Our target was a putative acetyltransferase from Alphaproteobacteria, possibly just one domain of it: MNPKLVVERARADEAPIIANLMQLYFHDFSALWFDREAEGELGPDGRYADYPCLDAYWREPERTPWLFRIKGLPVGFALVNDHAHSPTPVDRAVAEFFVVRKHRRKGVGEAAAHALFASAWGVWEAAVVRRNTGALAFWRRAVARYPGVRDIVEEDRRDAQWDGAVLRFRVG

We began with this 66-residue minibinder: MRDRRRRRELLELLDRAAYGFSGAHYVFVYKRLKEALEEGDFERFAEIFKKYFPDYYEEARAILES

Predicted complex (target, then binder):
Amino acid sequence: MNPKLVVERARADEAPIIANLMQLYFHDFSALWFDREAEGELGPDGRYADYPCLDAYWREPERTPWLFRIKGLPVGFALVNDHAHSPTPVDRAVAEFFVVRKHRRKGVGEAAAHALFASAWGVWEAAVVRRNTGALAFWRRAVARYPGVRDIVEEDRRDAQWDGAVLRFRVG
Amino acid sequence: MRDRRRRRELLELLDRAAYGFSGAHYVFVYKRLKEALEEGDFERFAEIFKKYFPDYYEEARAILES
């Protein structure tokens, strides 16, 4: 058997799969929150809060939800939209990106990111919070290694809305 | 009613602001802001909102003062 990463648009009936992966994602990054007293508390049902406006990813064409699978099993997800932290508009932005811990550092993340970039030509953005130094190293490599990438710009933002790097680049 | 209208308008503003900053770390801030609105605690809402969404604060202040 030759297990391969499959990256596909998530169907509307797959929204519960993304919601479940989102819980793992929130937990994974809870140690990176700027303020532990900002209440990373679970609700009475034992879950972190739902992701705001997730359902818009099946209604609005500029929002695309993605599932990553290996051997038919989910290993991650992404949410792509067109909201820029850059001072000029972008065609696509990686709003959320997650690979389960078991499949990290084995090329799965980079292959998934490249599949996302291949899905749409234009100007892309990936923004990374400062405290997540591993993700910054990841995005720098993934972007630089994407075949045919052009016009890579990295901005260091230090404001209340974004404290971290913003990578802007052209695909296609 | 003024408080009901303000809650509705502030919730709409919060959802718009959160749309643009969908990073996972804002989910916890979003929860705190939504709870403040549900409790009618507009002072706590304004304080937290100003800190994390300063570019949207003038809109929030206008709603609070209307």

The site combined an aromatic patch on the target, including Y25, F26, W33 and W162, with nearby loops, one of them rich in acidic residues. The binder's second helix lay against the patch through A24, H25 and V27. Just before that helix, binder G23 made a backbone hydrogen bond to target E96, while binder Y26 and D55 bonded to target Q161. Every structure and every effect on binding described here came from computation, not experiment.

The first variant combined E12R, F21Y, H25K and V29A, and ranked about level with the starting design, which stayed in place. Binder H25 had touched target W33, F34 and W162, whereas the lysine kept only W33. Y21 merely grazed the target, and binder positions 12 and 29 made no lasting contact either way.

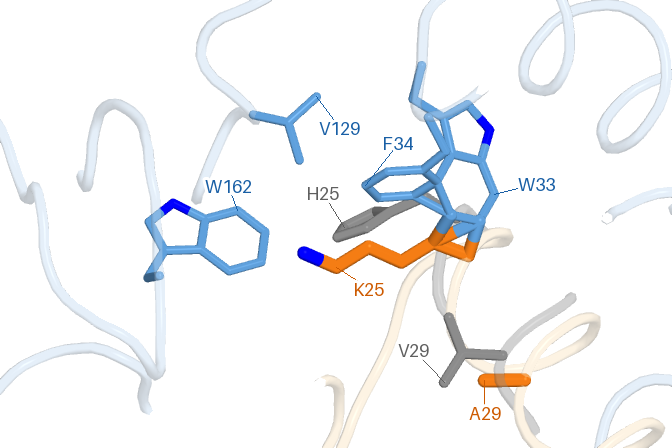
H25K and V29A are shown near target W33, F34 and W162, with old side chains gray, new ones orange and target residues blue. In every panel, a dashed line is a polar contact in that particular model; only those that persist from model to model count as bonds in the text.

F21Y, V29Y, R32K and Y52R together also left the prediction essentially unchanged, and were not kept. Binder Y29 gained a hydrogen bond to target D35, K32 reached the backbone of target E37, and R52 formed salt bridges with both acids. Positive charge should suit this loop, yet the added contacts brought no net benefit.

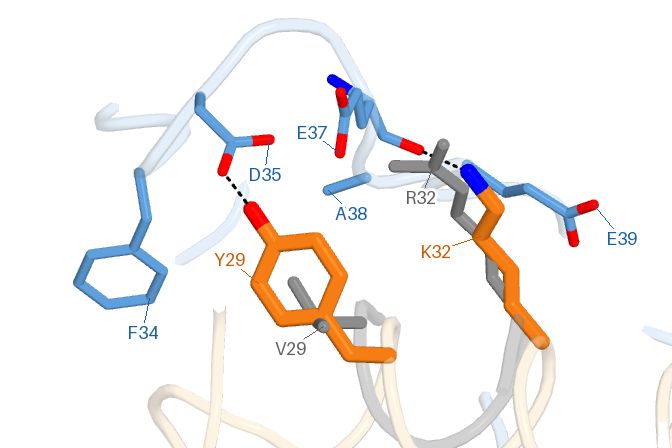
V29Y and R32K are shown beside target D35, E37, A38 and E39.

A variant with R5E, V29A, R44K and E47R outperformed the start by a wide margin in silico and became the best design so far. Binder E47 had made no lasting contact, but the arginine formed a salt bridge with target E37. Turning an acid into a base beside an acidic loop plausibly helped, although no replacement was tested alone. Binder A29 only brushed target A38, and positions 5 and 44 stayed out of contact. Elsewhere, binder F28 settled against target F26 and F29, and binder S22 bonded to target N81.

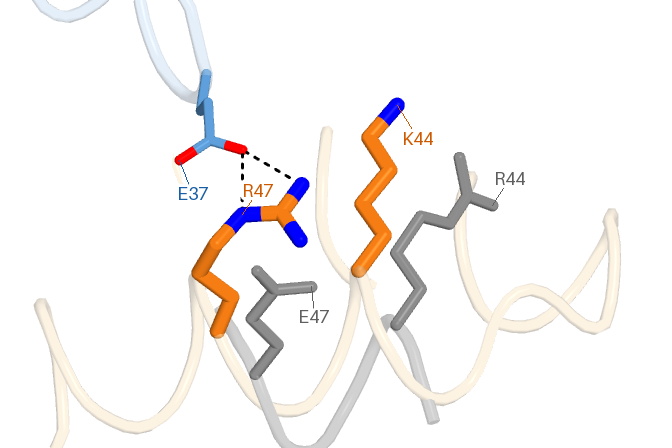
E47R and R44K are shown with target E37.

On that new background, A24Y, F28M, R32I and I48V were predicted to be very damaging. Binder Y24 extended its reach to target S30 and W33, but M28 lost the phenylalanine's contacts with target F29, S30 and G40. I32 gave up a salt bridge to target E41, and V48 scarcely reached target E37. A flexible methionine may have filled the space less well than a flat ring.

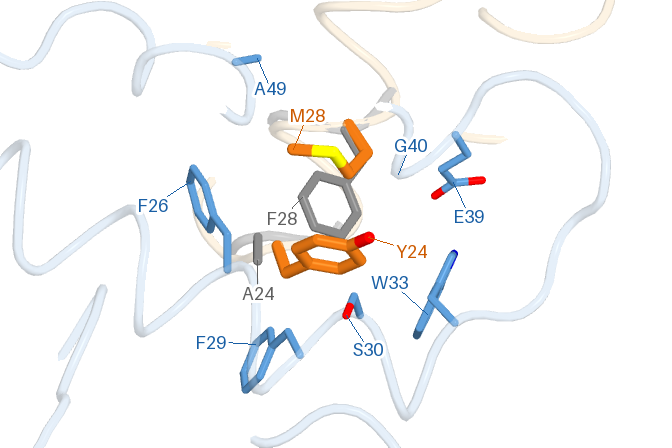
F28M and A24Y are shown among target F26, F29, S30, W33 and E39.

The combination of F21Q, G23D, V27M and K31R ranked far lower than the best design so far. It could not be placed reliably on the target, so only the old contacts offered clues. Binder G23 had bonded through its backbone to target E96, and an aspartate there might have been repelled. Binder V27 had nestled against target F26, Y51 and P52, where methionine may have been too long.

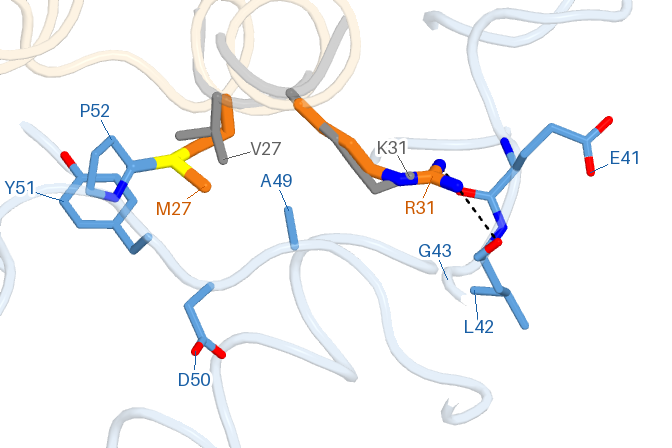
V27M and K31R are shown near target A49, D50, Y51 and P52.

With H25F, K31S, Y52L and P54N, the design came out far behind in the prediction, and its position was again uncertain. Binder H25 had sat among target F29, W33 and W162, where phenylalanine would offer a ring but no polar group. Binder Y52 had hydrogen-bonded to target W33 and D35, which a leucine side chain cannot do.

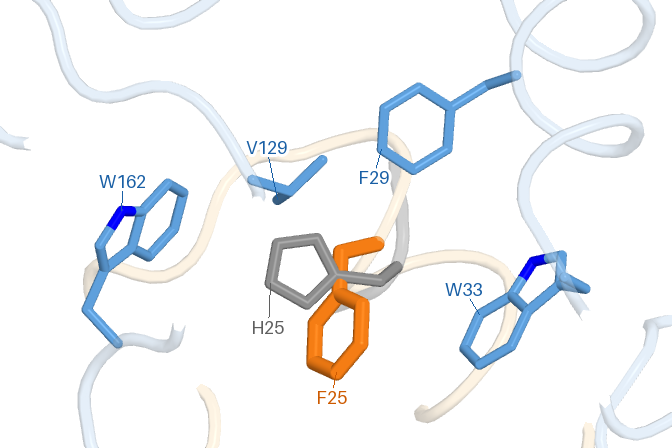
H25F is shown with target F29, W33, V129 and W162.

Next came F21Y, F28W, I48Y and D55T, which underperformed badly in silico and gave no dependable arrangement. Binder F28 had been enclosed by target F26, F29, S30, E39 and G40, so tryptophan may have been too large. The variant also removed the aspartate that bonded to target Q161.

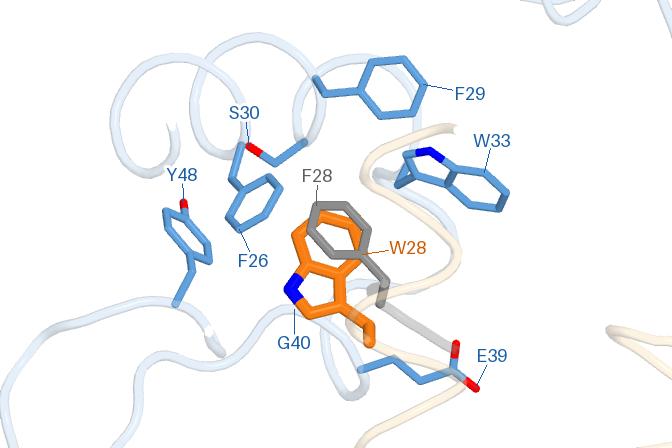
F28W is shown amid target F26, F29, S30, E39 and G40.

A24H, Y26P, K31E and Y52K were predicted to be severely harmful as a set, leaving the docking unresolved. Binder Y26 had rested on target W162 and bonded to the backbone of target Q161. Proline removed that ring and could also have distorted the helix. Histidine, meanwhile, put a polar ring where binder A24 had met target F26 and F29.

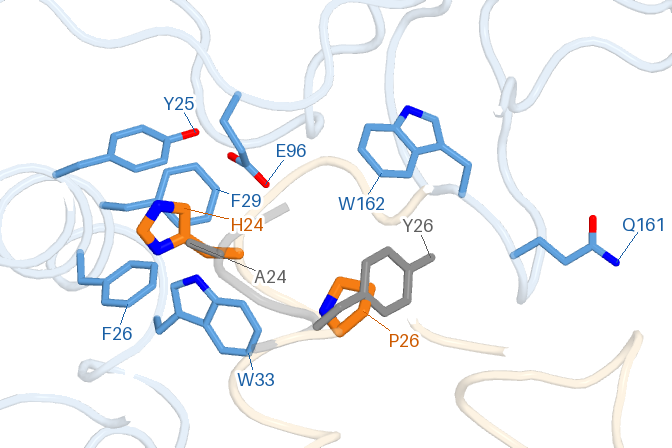
A24H and Y26P are shown near target F26, F29, Q161 and W162.

The variant carrying H25K, Y26E, K31E and R32D ranked far lower too, with no trustworthy placement. Binder K31 had leaned on target A49, and R32 had paired with target E41. Making both acidic beside an acidic loop probably introduced repulsion, while Y26E took away the ring against target W162.

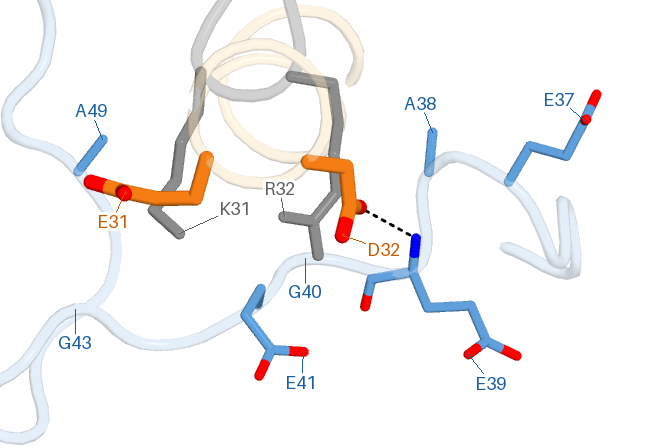
R32D and K31E are shown beside target E37, E39, E41 and A49.

For S22Y, A24E, Y26F and D55L, the predicted damage was large and the binding geometry unclear. Tyrosine may have crowded the spot where binder S22 met target N81 and A95, and glutamate brought charge against target F26 and F29. Y26F and D55L both stripped polar groups from side chains that had bonded to target Q161.

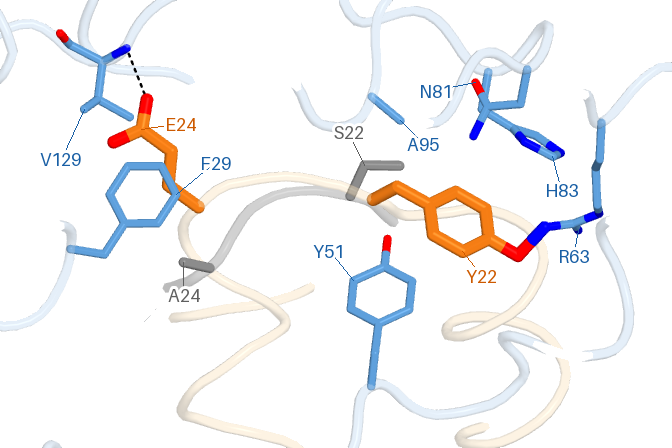
S22Y and A24E are shown near target F29, N81, H83 and A95.

H25K, F28R, A29D and R32Q came out well behind in the prediction, without a convincing fit to the target. Arginine placed a charge where binder F28 had met the target's phenylalanines. A29D added an acid near target A38, within the acidic loop, and R32Q removed the charge that had paired with target E41.

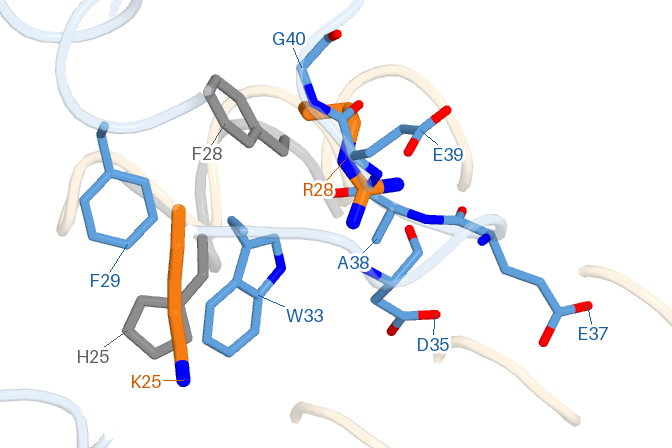
F28R and H25K are shown near target F29, W33 and E39, with the variant overlaid on the earlier design's pose.

Y19D, G20S, F28N and R47H underperformed heavily in silico, and no reliable complex emerged. Binder Y19 had lain against target C53 and R63 and bonded to target E60, a span too long for aspartate. Asparagine offered little of binder F28's nonpolar surface, and histidine was unlikely to preserve the salt bridge to target E37.

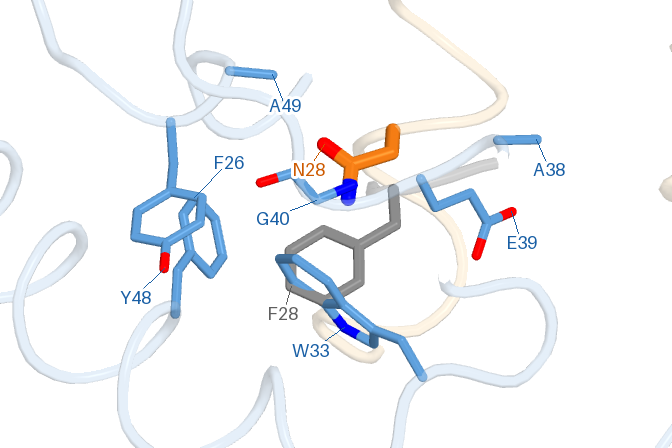
F28N is shown with target F26, E39, G40 and Y48.

A variant with A24Q, F28W, Y30F and R47Y ranked far below the best design so far, its orientation left in doubt. Y30F retained a ring that might still have met target P52. However, R47Y removed the charge facing target E37, and both residues that had touched target F26 and F29 from binder positions 24 and 28 grew larger.

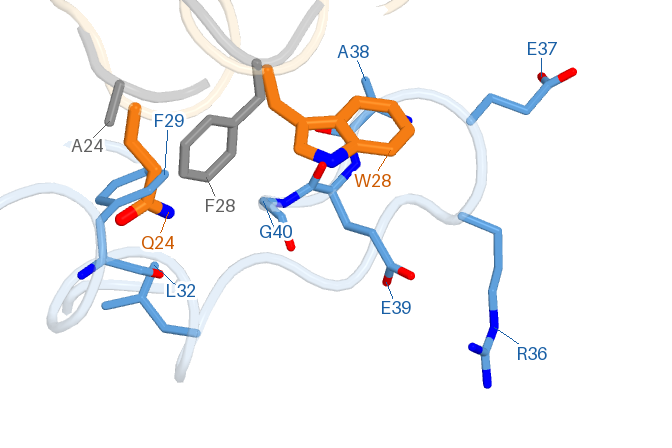
F28W and A24Q are shown near target F29, E39 and G40, with the variant superimposed on the earlier design's pose.

F21Y, S22L, F28L and P54N were predicted to be strongly harmful, again without a settled position. Leucine could not supply binder S22's side-chain hydrogen bond to target N81, nor reproduce F28's flat face. Binder P54 had touched target A160 and Q161, and asparagine replaced its rigid ring.

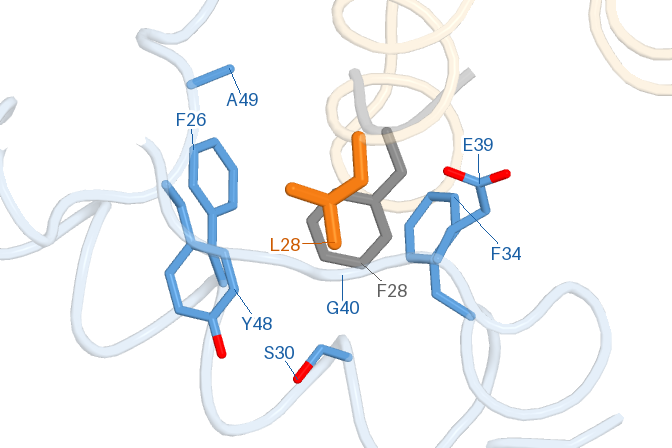
F28L is shown among target F26, S30, E39 and G40.

R32T, Y52I, P54F and D55L together came out far behind in the prediction and could not be docked with confidence. The replacements removed binder groups that had bonded to target E41, W33, D35 and Q161. Mostly nonpolar substitutes probably suited these hydrogen-bonding partners poorly.

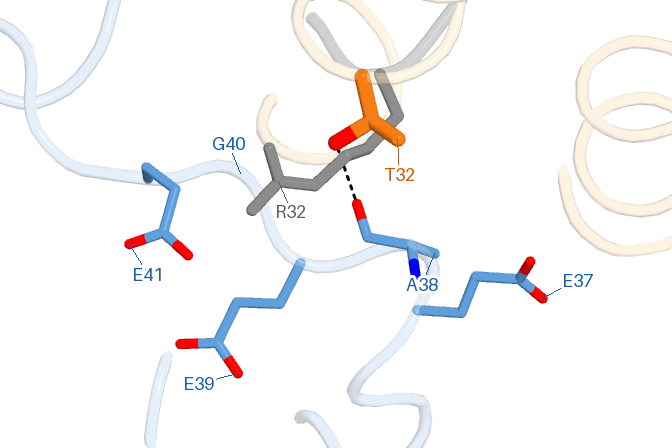
R32T is shown beside target E37, E39 and E41.

R4E, D15N, G20Y and A24P were predicted to be advantageous, and this variant became the best design so far. Binder G20 had only skimmed target H83, whereas the tyrosine lay against it. P24 kept the alanine's contacts with target F26 and F29 and added target Y25. Proline is compact, nonpolar and often comfortable at the start of a helix, which may explain why it fitted where larger residues had appeared only in poorer variants. Binder positions 4 and 15 made no lasting contact, and the credit could not be divided.

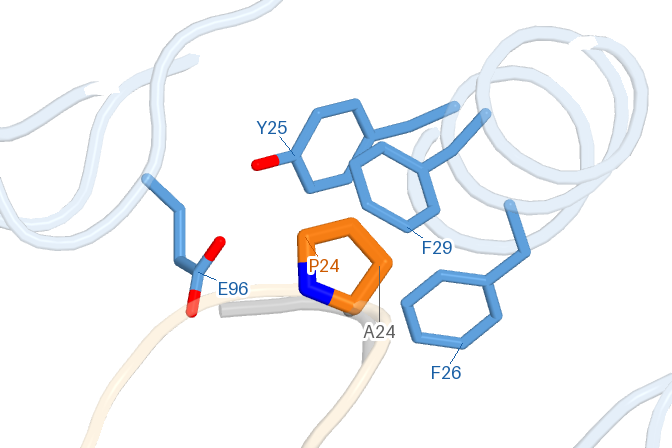
A24P is shown with target Y25, F26, F29 and E96.

Added to that design, E9R, F21Y, H25K and R32A ranked higher still and were kept. Binder K25 retained the histidine's contacts with target F29, W33 and W162 and also reached target V129. Lysine can lay its carbon chain and charge against aromatic rings, but H25K had also appeared in level and much poorer variants, so any benefit probably depended on context. Binder A32 lost a salt bridge to target E39, Y21 lost contact with target Q161, and R9 stayed out of contact. The contacts therefore explained the gain only in part.

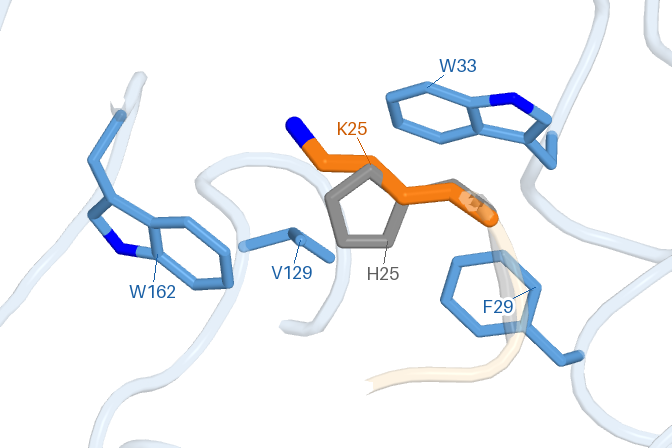
H25K is shown among target F29, W33, V129 and W162.

That variant was the overall best, ranking far above the start with a confidently predicted interface. It carried R4E, R5E, E9R, D15N, G20Y, F21Y, A24P, H25K, V29A, R32A, R44K and E47R: MRDEERRRRLLELLNRAAYYYSGPKYVFAYKALKEALEEGDFEKFARIFKKYFPDYYEEARAILES

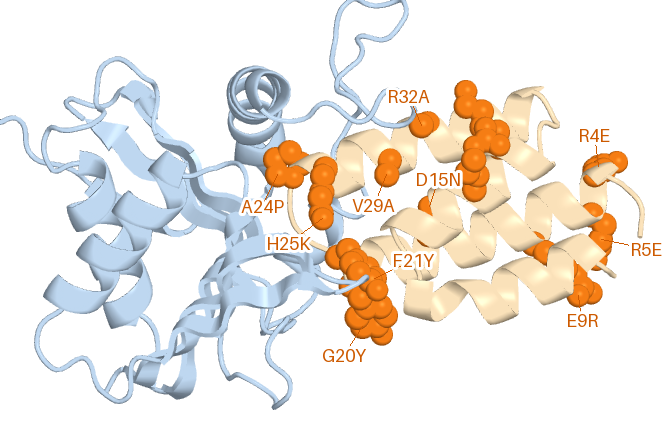
The final complex is shown with the target pale blue, the binder pale orange and side chains that differ from the start as orange spheres.

So what did this target want? Because replacements always came in groups, the lessons remained inferences. At the center, the predictions favored filling the target's aromatic patch with a compact nonpolar residue at binder position 24, lysine or histidine at 25, valine at 27 and phenylalanine at 28. Every variant that replaced F28 ranked far lower. Just before that helix, they favored small S22 and G23, bonding to target N81 and E96.

Around the center, they favored binder tyrosines: Y19 against target E60 and R63, Y20 against target H83, Y26 against target Q161 and W162, and Y52 against target W33 and D35, although arginine at 52 had been tolerated in one variant of the starting design. Binder P54 and D55 completed the edge at target A160 and Q161. Facing the acidic loop, the favored design paired binder R47 with target E37 and binder K51 with target D35, while arginine at 32 proved dispensable. The predictions argued against bulky side chains at binder positions 22 and 24, acids facing the acidic loop or the aromatic patch, and nonpolar substitutes for the hydrogen-bonding residues at the rim.